# Tuning a minibinder against the acyltransferase YncA

The target is the L-amino acid N-acyltransferase YncA from Bacillales.

Target sequence: MPAGYSIRRATVEDAAAVARVHVDSWRTTYRGIVPDTFLDGMSYADSEARLRRRLEQSSEKYAMFVAQDESGRIVGFADGGPIRKEDPDFDGELYAIYLLEAHQRRGLGRRLIRQVVGHLVQNGMHGMLIWALADNPACSFYAVMGGRPVRAGELEIGGVRFKEVGYGWSDLAGWLRAQGDVT

Starting minibinder sequence: MNPRDFANLKVKVEVDGLEATVLVLVDPKDKAYLEVKLADKPKALLVRADVDGNRITANFAANGFFYYFDGRLDDDGILTATLSESPYAR

This is the structural model for those sequences.
């Protein structure tokens, strides 16, 4: 168990803290990639309101997990559920995974993904996609985690079109078995 | 069908219980756009859309969330659509 961190299911009371992670992680991850006006215009309050509605109205197939440090501060989250764009090969999706920059590279990303994948499998999903900007450094992380680049697309951010890559896992149950006991 | 068949059509959709109004705009070069007005925002977003036959779609981000618009125009000129919201995956 990584020292000083815990992971648990999110509740609606976490929305403000998750929104801070969301906005702050965007601003560190995408600085120099997406327009500054988009990043500078992001709102914690808007993010909180959106995440609260999601947590209040989501189906049992949706789940969000949070990572907390030793002081109980939320420093990361991930969520997932049913695939949002119909796909012949994938029925689930990892919607987001974010960690505050100071808390990255400590195994928390793997732990968060495992919790989301566990929930997807428990709810009858067999595979998943995650979409990421092609220029996002996190693409190497998804590849290390066993994702394969199987889809391509485009995404508009701040008036600019970006290429995106869909990383796929075709056998979530097999992936979980391969994870076993992680040290 | 062509992009101009979608011009000036408006739909109301919901995403996670939040109402949105989407207006289709088409420029002189037959490029389609969506003007997306979320009920809780003062300003609308303008995003590029893709038209393929009777289908109009857009994939875009706002405030770090991702949206997918999927609309279909029927033979009676009625546009029906969905708008999906999810957190962006890194």

Every structure and binding effect described here is a computed prediction, not a laboratory measurement.

## Round 1: Ala49Glu + Phe60His

The Ala49Glu + Phe60His mutant is predicted to bind far less avidly than the starting sequence, which remains the working design.

Before the change, binder Ala49 sits in a loop and just grazes target Arg161, while binder Phe60, on strand 6, rests against target Glu156. Afterward, the binder cannot be placed reliably on the target, so there are no new contacts to compare. The added charge, the more polar ring or both could be responsible.

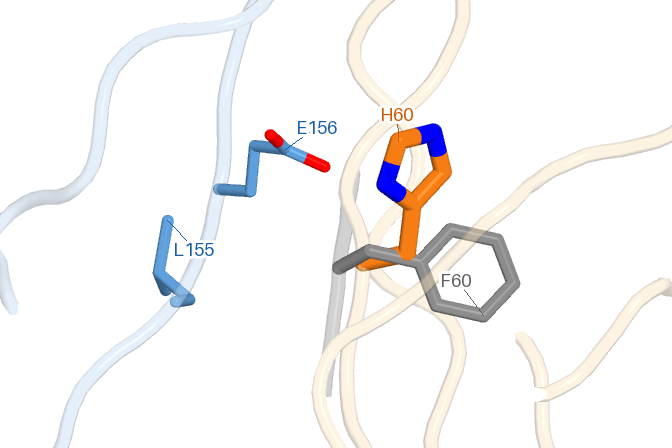
Phe60His beside target Leu155 and Glu156, with the old side chain in gray, the new one in orange and target residues in blue. In every panel, a dashed line is a polar contact in that particular model; the text counts only contacts that most of the models share.

## Round 2: Val47Asn

The predicted affinity of the Val47Asn variant comes out about even with the working design, so valine stays.

On binder strand 4, valine and asparagine alike only brush target Glu156, which may be why added polarity matters so little. Elsewhere, binder Asp16 loses its salt bridge to target Arg54 and backbone hydrogen bonds to target Arg54 and Gln57 disappear, while binder Pro87 gains contact with target Arg84.

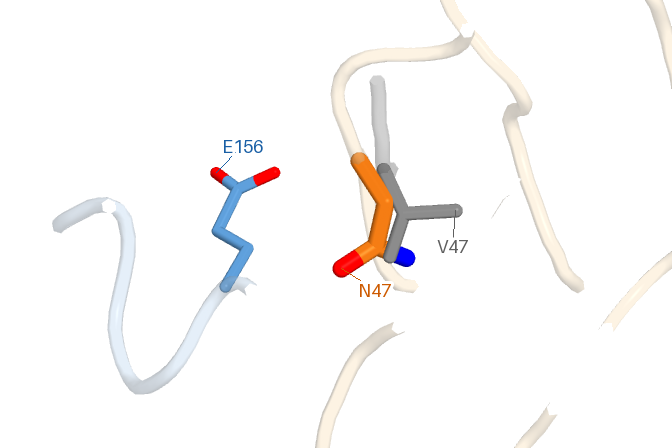
Val47Asn next to target Glu156.

## Round 3: Phe60Val

If Phe60Val is applied to the binder, binding is expected to go down. The working design keeps Phe60.

The phenylalanine ring reaches target Glu156, whereas the shorter valine finds no lasting partner. The binder also shifts: its Leu18 comes off target Arg53, and its Asp16 moves from target Arg54 to Arg53. Changes this widespread suggest that the ring helps support the binder's shape or orientation, beyond any contact of its own.

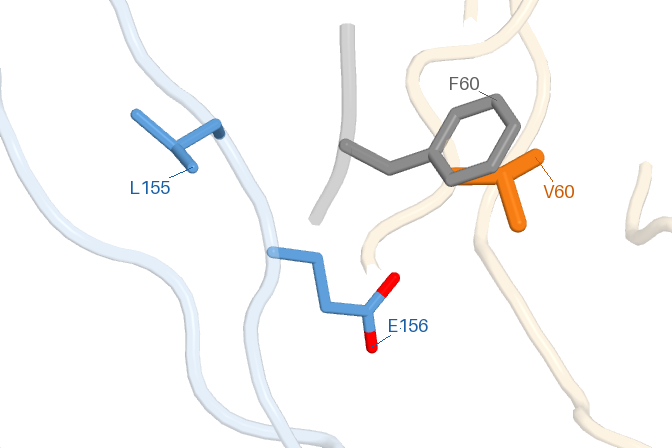
Phe60Val with target Leu155 and Glu156.

## Round 4: Ala61Tyr + Arg90Thr

Assuming the binder acquires Ala61Tyr + Arg90Thr, the modelled complex is about as stable as before. Neither replacement is kept.

Binder Ala61, on strand 6, nestles against target Phe38 and Ile157 and pairs its backbone with that of target Glu156. Tyrosine retains only the Phe38 contact. At the binder's tail, Arg90 lies against target Ile97 and Tyr98, its backbone hydrogen bonded to target Asn136 and Tyr142. Threonine instead touches target Trp131 and Ala132 and makes a backbone hydrogen bond to Tyr98. The binder moves as well, apparently trading one set of contacts for a comparable one.

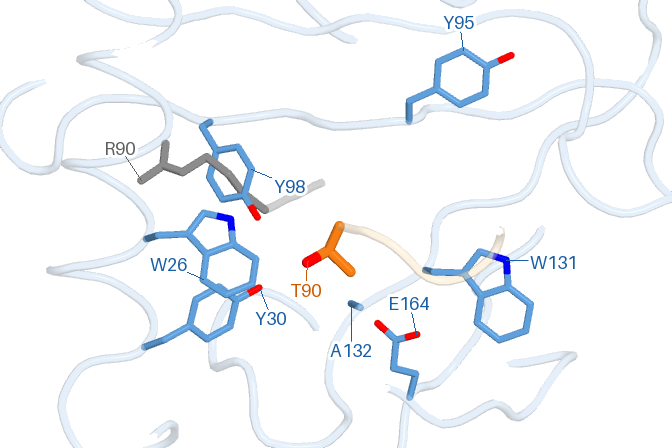
Arg90Thr, with the old binder laid onto the new pose, near target Tyr98, Trp131 and Ala132.

## Round 5: Ala61Thr

Bottom line on Ala61Thr: poorer predicted binding, so alanine stays.

Threonine preserves the backbone pairing with target Glu156 and adds a side-chain hydrogen bond to the same backbone. However, it gives up alanine's packing against target Phe38 and Ile157. Binder Phe60 also leaves target Glu156, and binder Glu85 loses its backbone hydrogen bond to target Arg54. A side chain that branches so close to the backbone may fit this nonpolar spot poorly, even with an extra hydrogen bond.

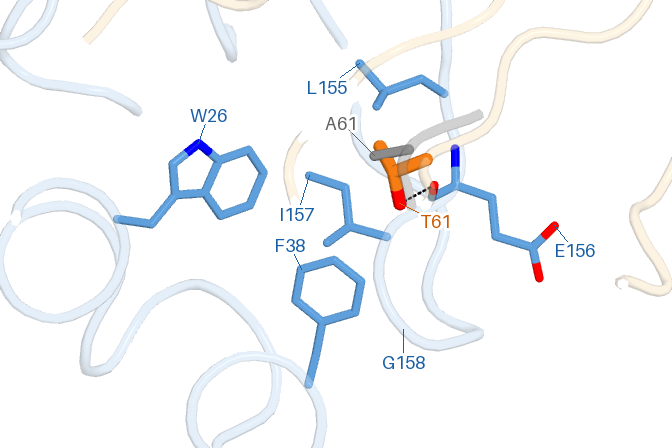
Ala61Thr among target Trp26, Phe38, Glu156 and Ile157.

## Round 6: Ala61Asp

The expected effect of Ala61Asp is that binding gets neither much stronger nor much weaker. The working design is unchanged.

Aspartate keeps the backbone pairing with target Glu156 and the contact with Ile157, and touches target Trp26 in place of Phe38. That retained packing may be why it fares better than threonine despite its charge. Binder Phe60 again loses contact with target Glu156, this time without an overall cost, so that loss alone is unlikely to explain rounds 3 and 5.

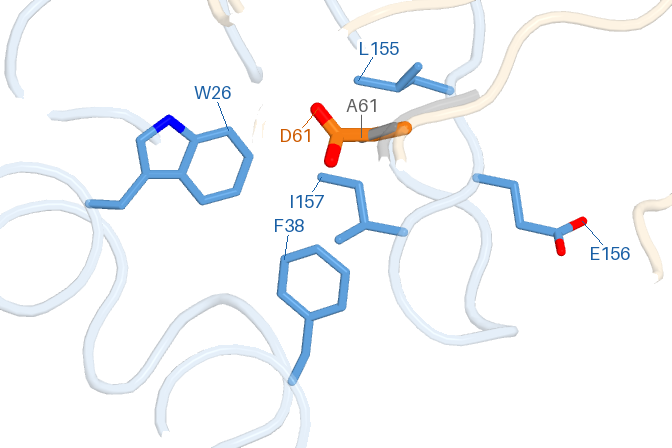
Ala61Asp with target Trp26, Phe38, Glu156 and Ile157.

## Round 7: Leu38Phe

The Leu38Phe mutant is predicted to bind more avidly than the working design, and takes its place.

Position 38 lies on binder strand 3, and both side chains only skim target Arg50. The differences appear elsewhere: binder Leu18 now meets target Arg50 and binder Asn59 packs against target Glu154, while salt bridges from binder Asp40 to target Arg53 and from binder Glu85 to target Arg50 are lost. The larger ring may adjust how its neighbours sit, but the contacts do not clearly explain the gain.

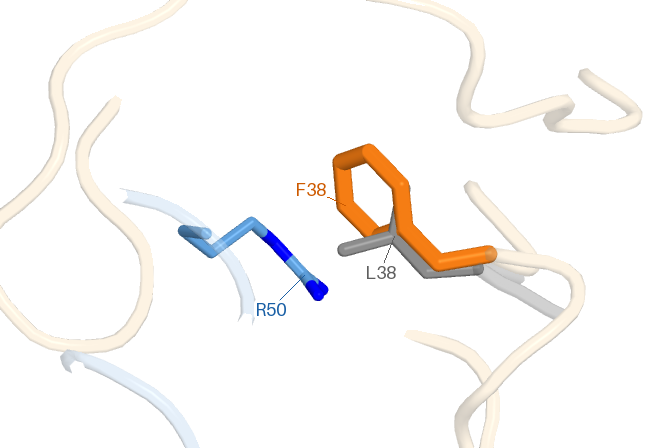
Leu38Phe near target Arg50.

## Round 8: Asp16Phe + Arg90Ala

Set against the working design, the computed affinity of the Asp16Phe + Arg90Ala variant comes out ahead. Both replacements are carried forward with Leu38Phe.

In the preceding design, the binder's loop residue Asp16 hardly engages target Arg53, Arg54 and Gln57. Phenylalanine lies against all three, plus target Ser58. An arginine-rich surface can suit an aromatic ring, since arginine offers a hydrocarbon stem and a flat tip to stack on.

At the tail, Ala90 loses arginine's contact with target Ile97 but still touches Tyr98, and its backbone bonds to target Asn136 as well as Tyr142. The new ring packing is a plausible source of the gain, though neither replacement is tested alone.

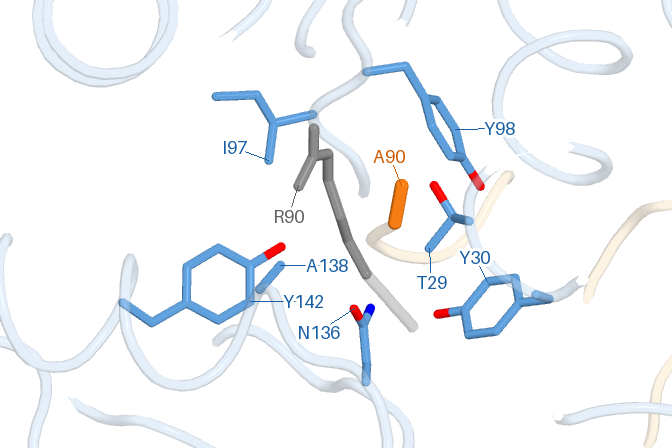
Arg90Ala among target Ile97, Tyr98, Asn136 and Tyr142.

## Round 9: Arg48Glu + Ala90Met

If Arg48Glu + Ala90Met is applied, predicted binding stays roughly flat, and the pair is set aside.

Binder Arg48, on strand 4, leans against target Arg161 despite their shared positive charge. Glutamate turns this into a salt bridge but brings its own negative charge close to target Glu156, so the effects may cancel. Binder Met90 keeps alanine's contacts, reaches target Thr29 and pairs its backbone with target Ile97. Together, these additions bring no clear benefit.

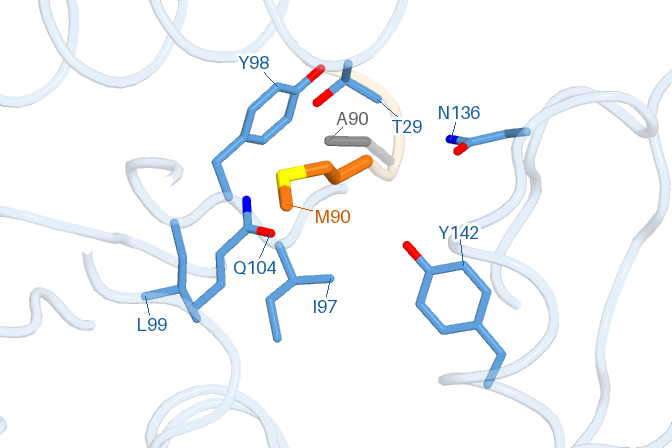
Ala90Met with target Thr29, Ile97, Tyr98, Asn136 and Tyr142.

## Round 10: Arg48Thr

Assuming the binder acquires Arg48Thr, the complex is expected to be about as stable as before. Arg48 stays.

Threonine removes both the repulsion and the packing with target Arg161, and adds a side-chain hydrogen bond to target Glu156. Arginine, glutamate and threonine at this binder position all make a backbone hydrogen bond to Glu156, which suggests that the backbone matters more here than the charge.

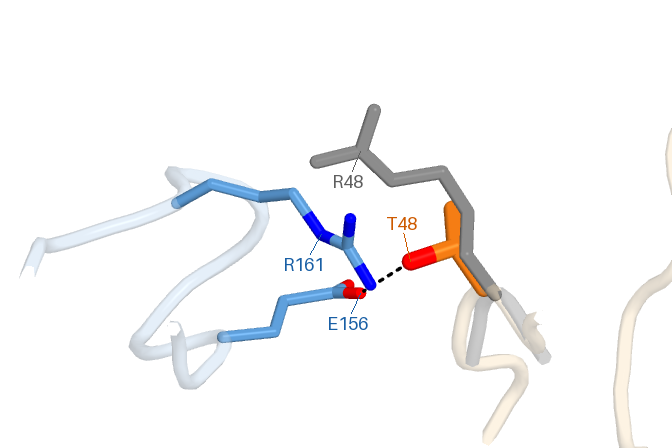
Arg48Thr beside target Glu156 and Arg161.

## Round 11: Leu18Tyr

Bottom line on Leu18Tyr: weaker modelled binding, so leucine is retained.

Binder Leu18, on strand 2, rests on target Arg53. Tyrosine extends that contact to target Ala49 and Arg50 and hydrogen bonds to the Ala49 backbone. Elsewhere, though, binder Tyr67 loses its hydrogen bond to target Arg50, and binder Pro87 loses its backbone hydrogen bonds to target His22 and Trp26. Binder Lys41 also ends up near the similarly charged target Arg50. The bulkier residue seems to gain local contacts at the expense of the wider fit.

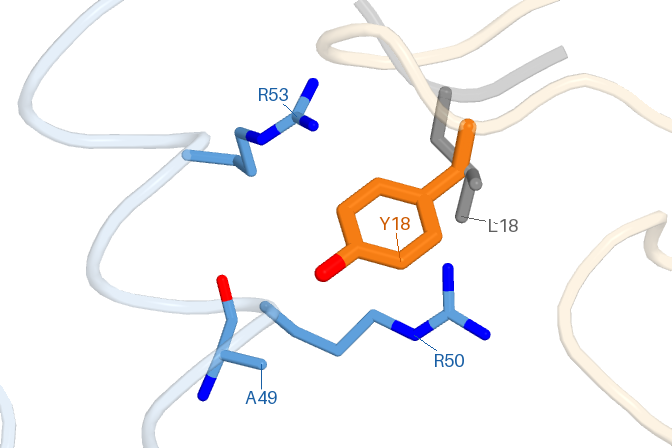
Leu18Tyr with target Ala49, Arg50 and Arg53.

## Round 12: Val47Met + Asn63Val

The predicted effect of Val47Met + Asn63Val is that binding stays much the same. Neither replacement is adopted.

Like valine, binder Met47 makes only glancing contact with target Glu156. The binder's loop residue Asn63 sits at the fringe of target Asp46 and Arg50, and valine in its place settles against Arg50. This modest nonpolar contact appears too peripheral to move the result.

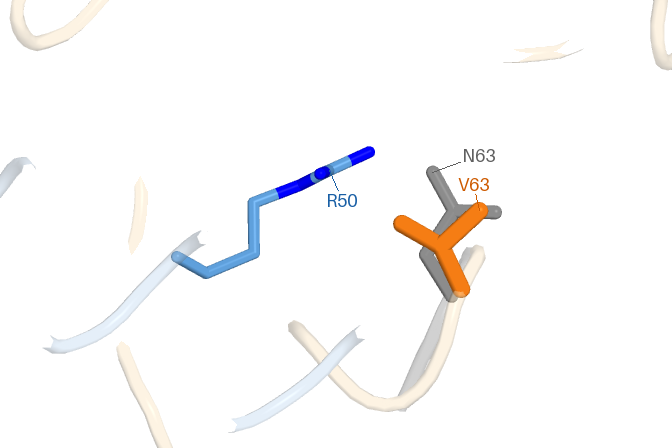
Asn63Val next to target Arg50.

## Round 13: Asn63Asp + Phe66Trp

The Asn63Asp + Phe66Trp mutant is expected to bind about as well as the working design, which stays as it is.

Binder Asp63 places a negative charge near target Asp46. On binder strand 7, Phe66 contacts target Trp26, Leu155 and Ile157. Tryptophan keeps Leu155 but exchanges the others for target Arg84, Lys85 and Trp131. The new packing could be offsetting charge repulsion, or both replacements could be nearly neutral.

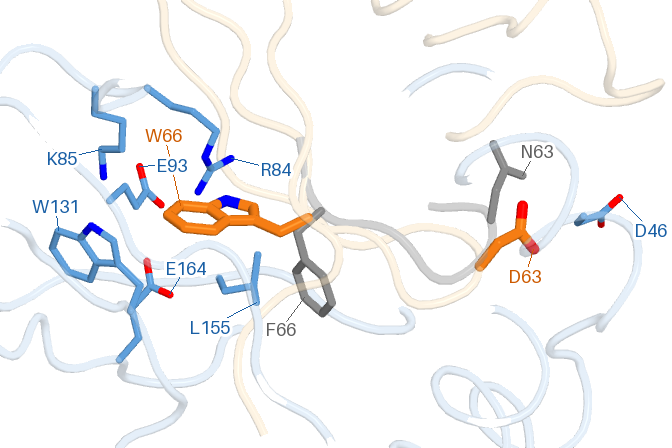
Phe66Trp and Asn63Asp among target Asp46, Arg84, Lys85, Trp131 and Leu155.

## Round 14: Phe66Ala

The predicted affinity of the Phe66Ala variant comes out far ahead, making it the new working design.

Alanine still touches target Leu155 but no longer reaches Trp26 or Ile157. Meanwhile, the binder's tail rearranges its contacts: Ser86 gains packing with target Tyr95, Ala89 with target Ala132, and Ala90 with target Trp26. Backbone hydrogen bonds are lost between binder Ala89 and target Tyr95, and between binder Ala90 and target Asn136 and Tyr142.

One reading is that a ring at position 66, whether phenylalanine or tryptophan, keeps the tail from settling fully against the target. A side chain can look well packed and still hold the design back.

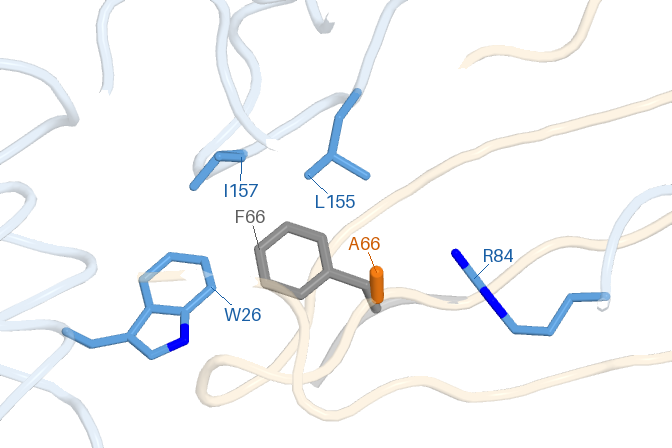
Phe66Ala with target Trp26, Arg84, Leu155 and Ile157.

## Round 15: Asp50Gln

If Asp50Gln is applied to the binder, computed binding stays about level, so Asp50 remains.

On binder strand 5, Asp50 forms a salt bridge with target Arg161, which the neutral glutamine scarcely contacts. The bridge seems to contribute little, perhaps because water can satisfy both charges nearly as well.

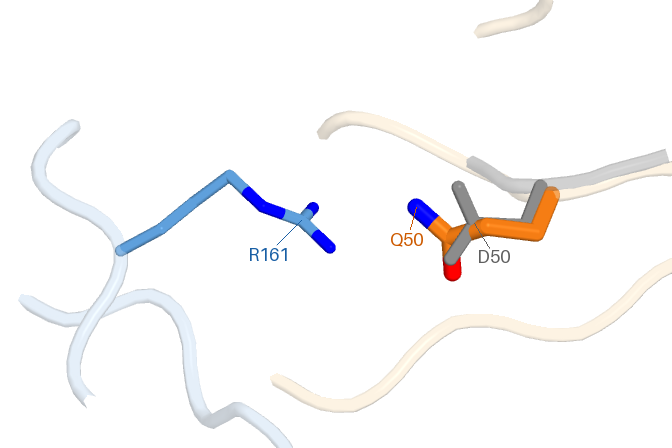
Asp50Gln near target Arg161.

## The final design

The best design overall comes from round 14. It carries Asp16Phe + Leu38Phe + Phe66Ala + Arg90Ala and is predicted to bind far better than the start, with a confidently modelled interface.

Final sequence: MNPRDFANLKVKVEVFGLEATVLVLVDPKDKAYLEVKFADKPKALLVRADVDGNRITANFAANGFAYYFDGRLDDDGILTATLSESPYAA

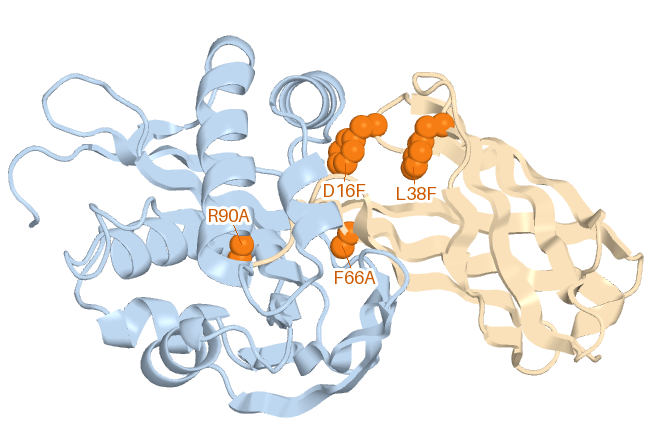
The whole final complex, with the target in pale blue, the binder in pale orange and the side chains that differ from the start as orange spheres.

## What YncA wants from a binder

The predictions favor a binder strand paired with the target's Glu154 to Ile157 strand. Binder Asn59 and Ala61 supply the backbone pairing, supported by a backbone hydrogen bond from position 48. Alanine suits position 61 and aspartate is tolerated, while phenylalanine is the preferred residue of those tried at 60.

They also favor a closely seated tail, with binder Ser86 to Ala90 lying among target Trp26, Tyr30, Tyr95, Tyr98 and Trp131. A small side chain at binder position 66 appears to help this fit, and alanine is enough at 90. Binder Phe65, Pro87 and Tyr88 make extensive contacts, although no round tests them.

Along the target helix bearing Arg50, Arg53 and Arg54, the favored binder residues are nonpolar: leucine at 18, phenylalanine at 38 and phenylalanine at 16, the last tested only alongside Arg90Ala. Binder positions 47, 48, 50 and 63 look permissive, and adjusting charges near target Arg161 brings no predicted gain.

The predictions argue against valine at binder position 60, threonine at 61, tyrosine at 18, a bulky ring at 66 and the Ala49Glu + Phe60His pair. For this target, they favor side chains that let the whole interface fit over those that only add local contacts.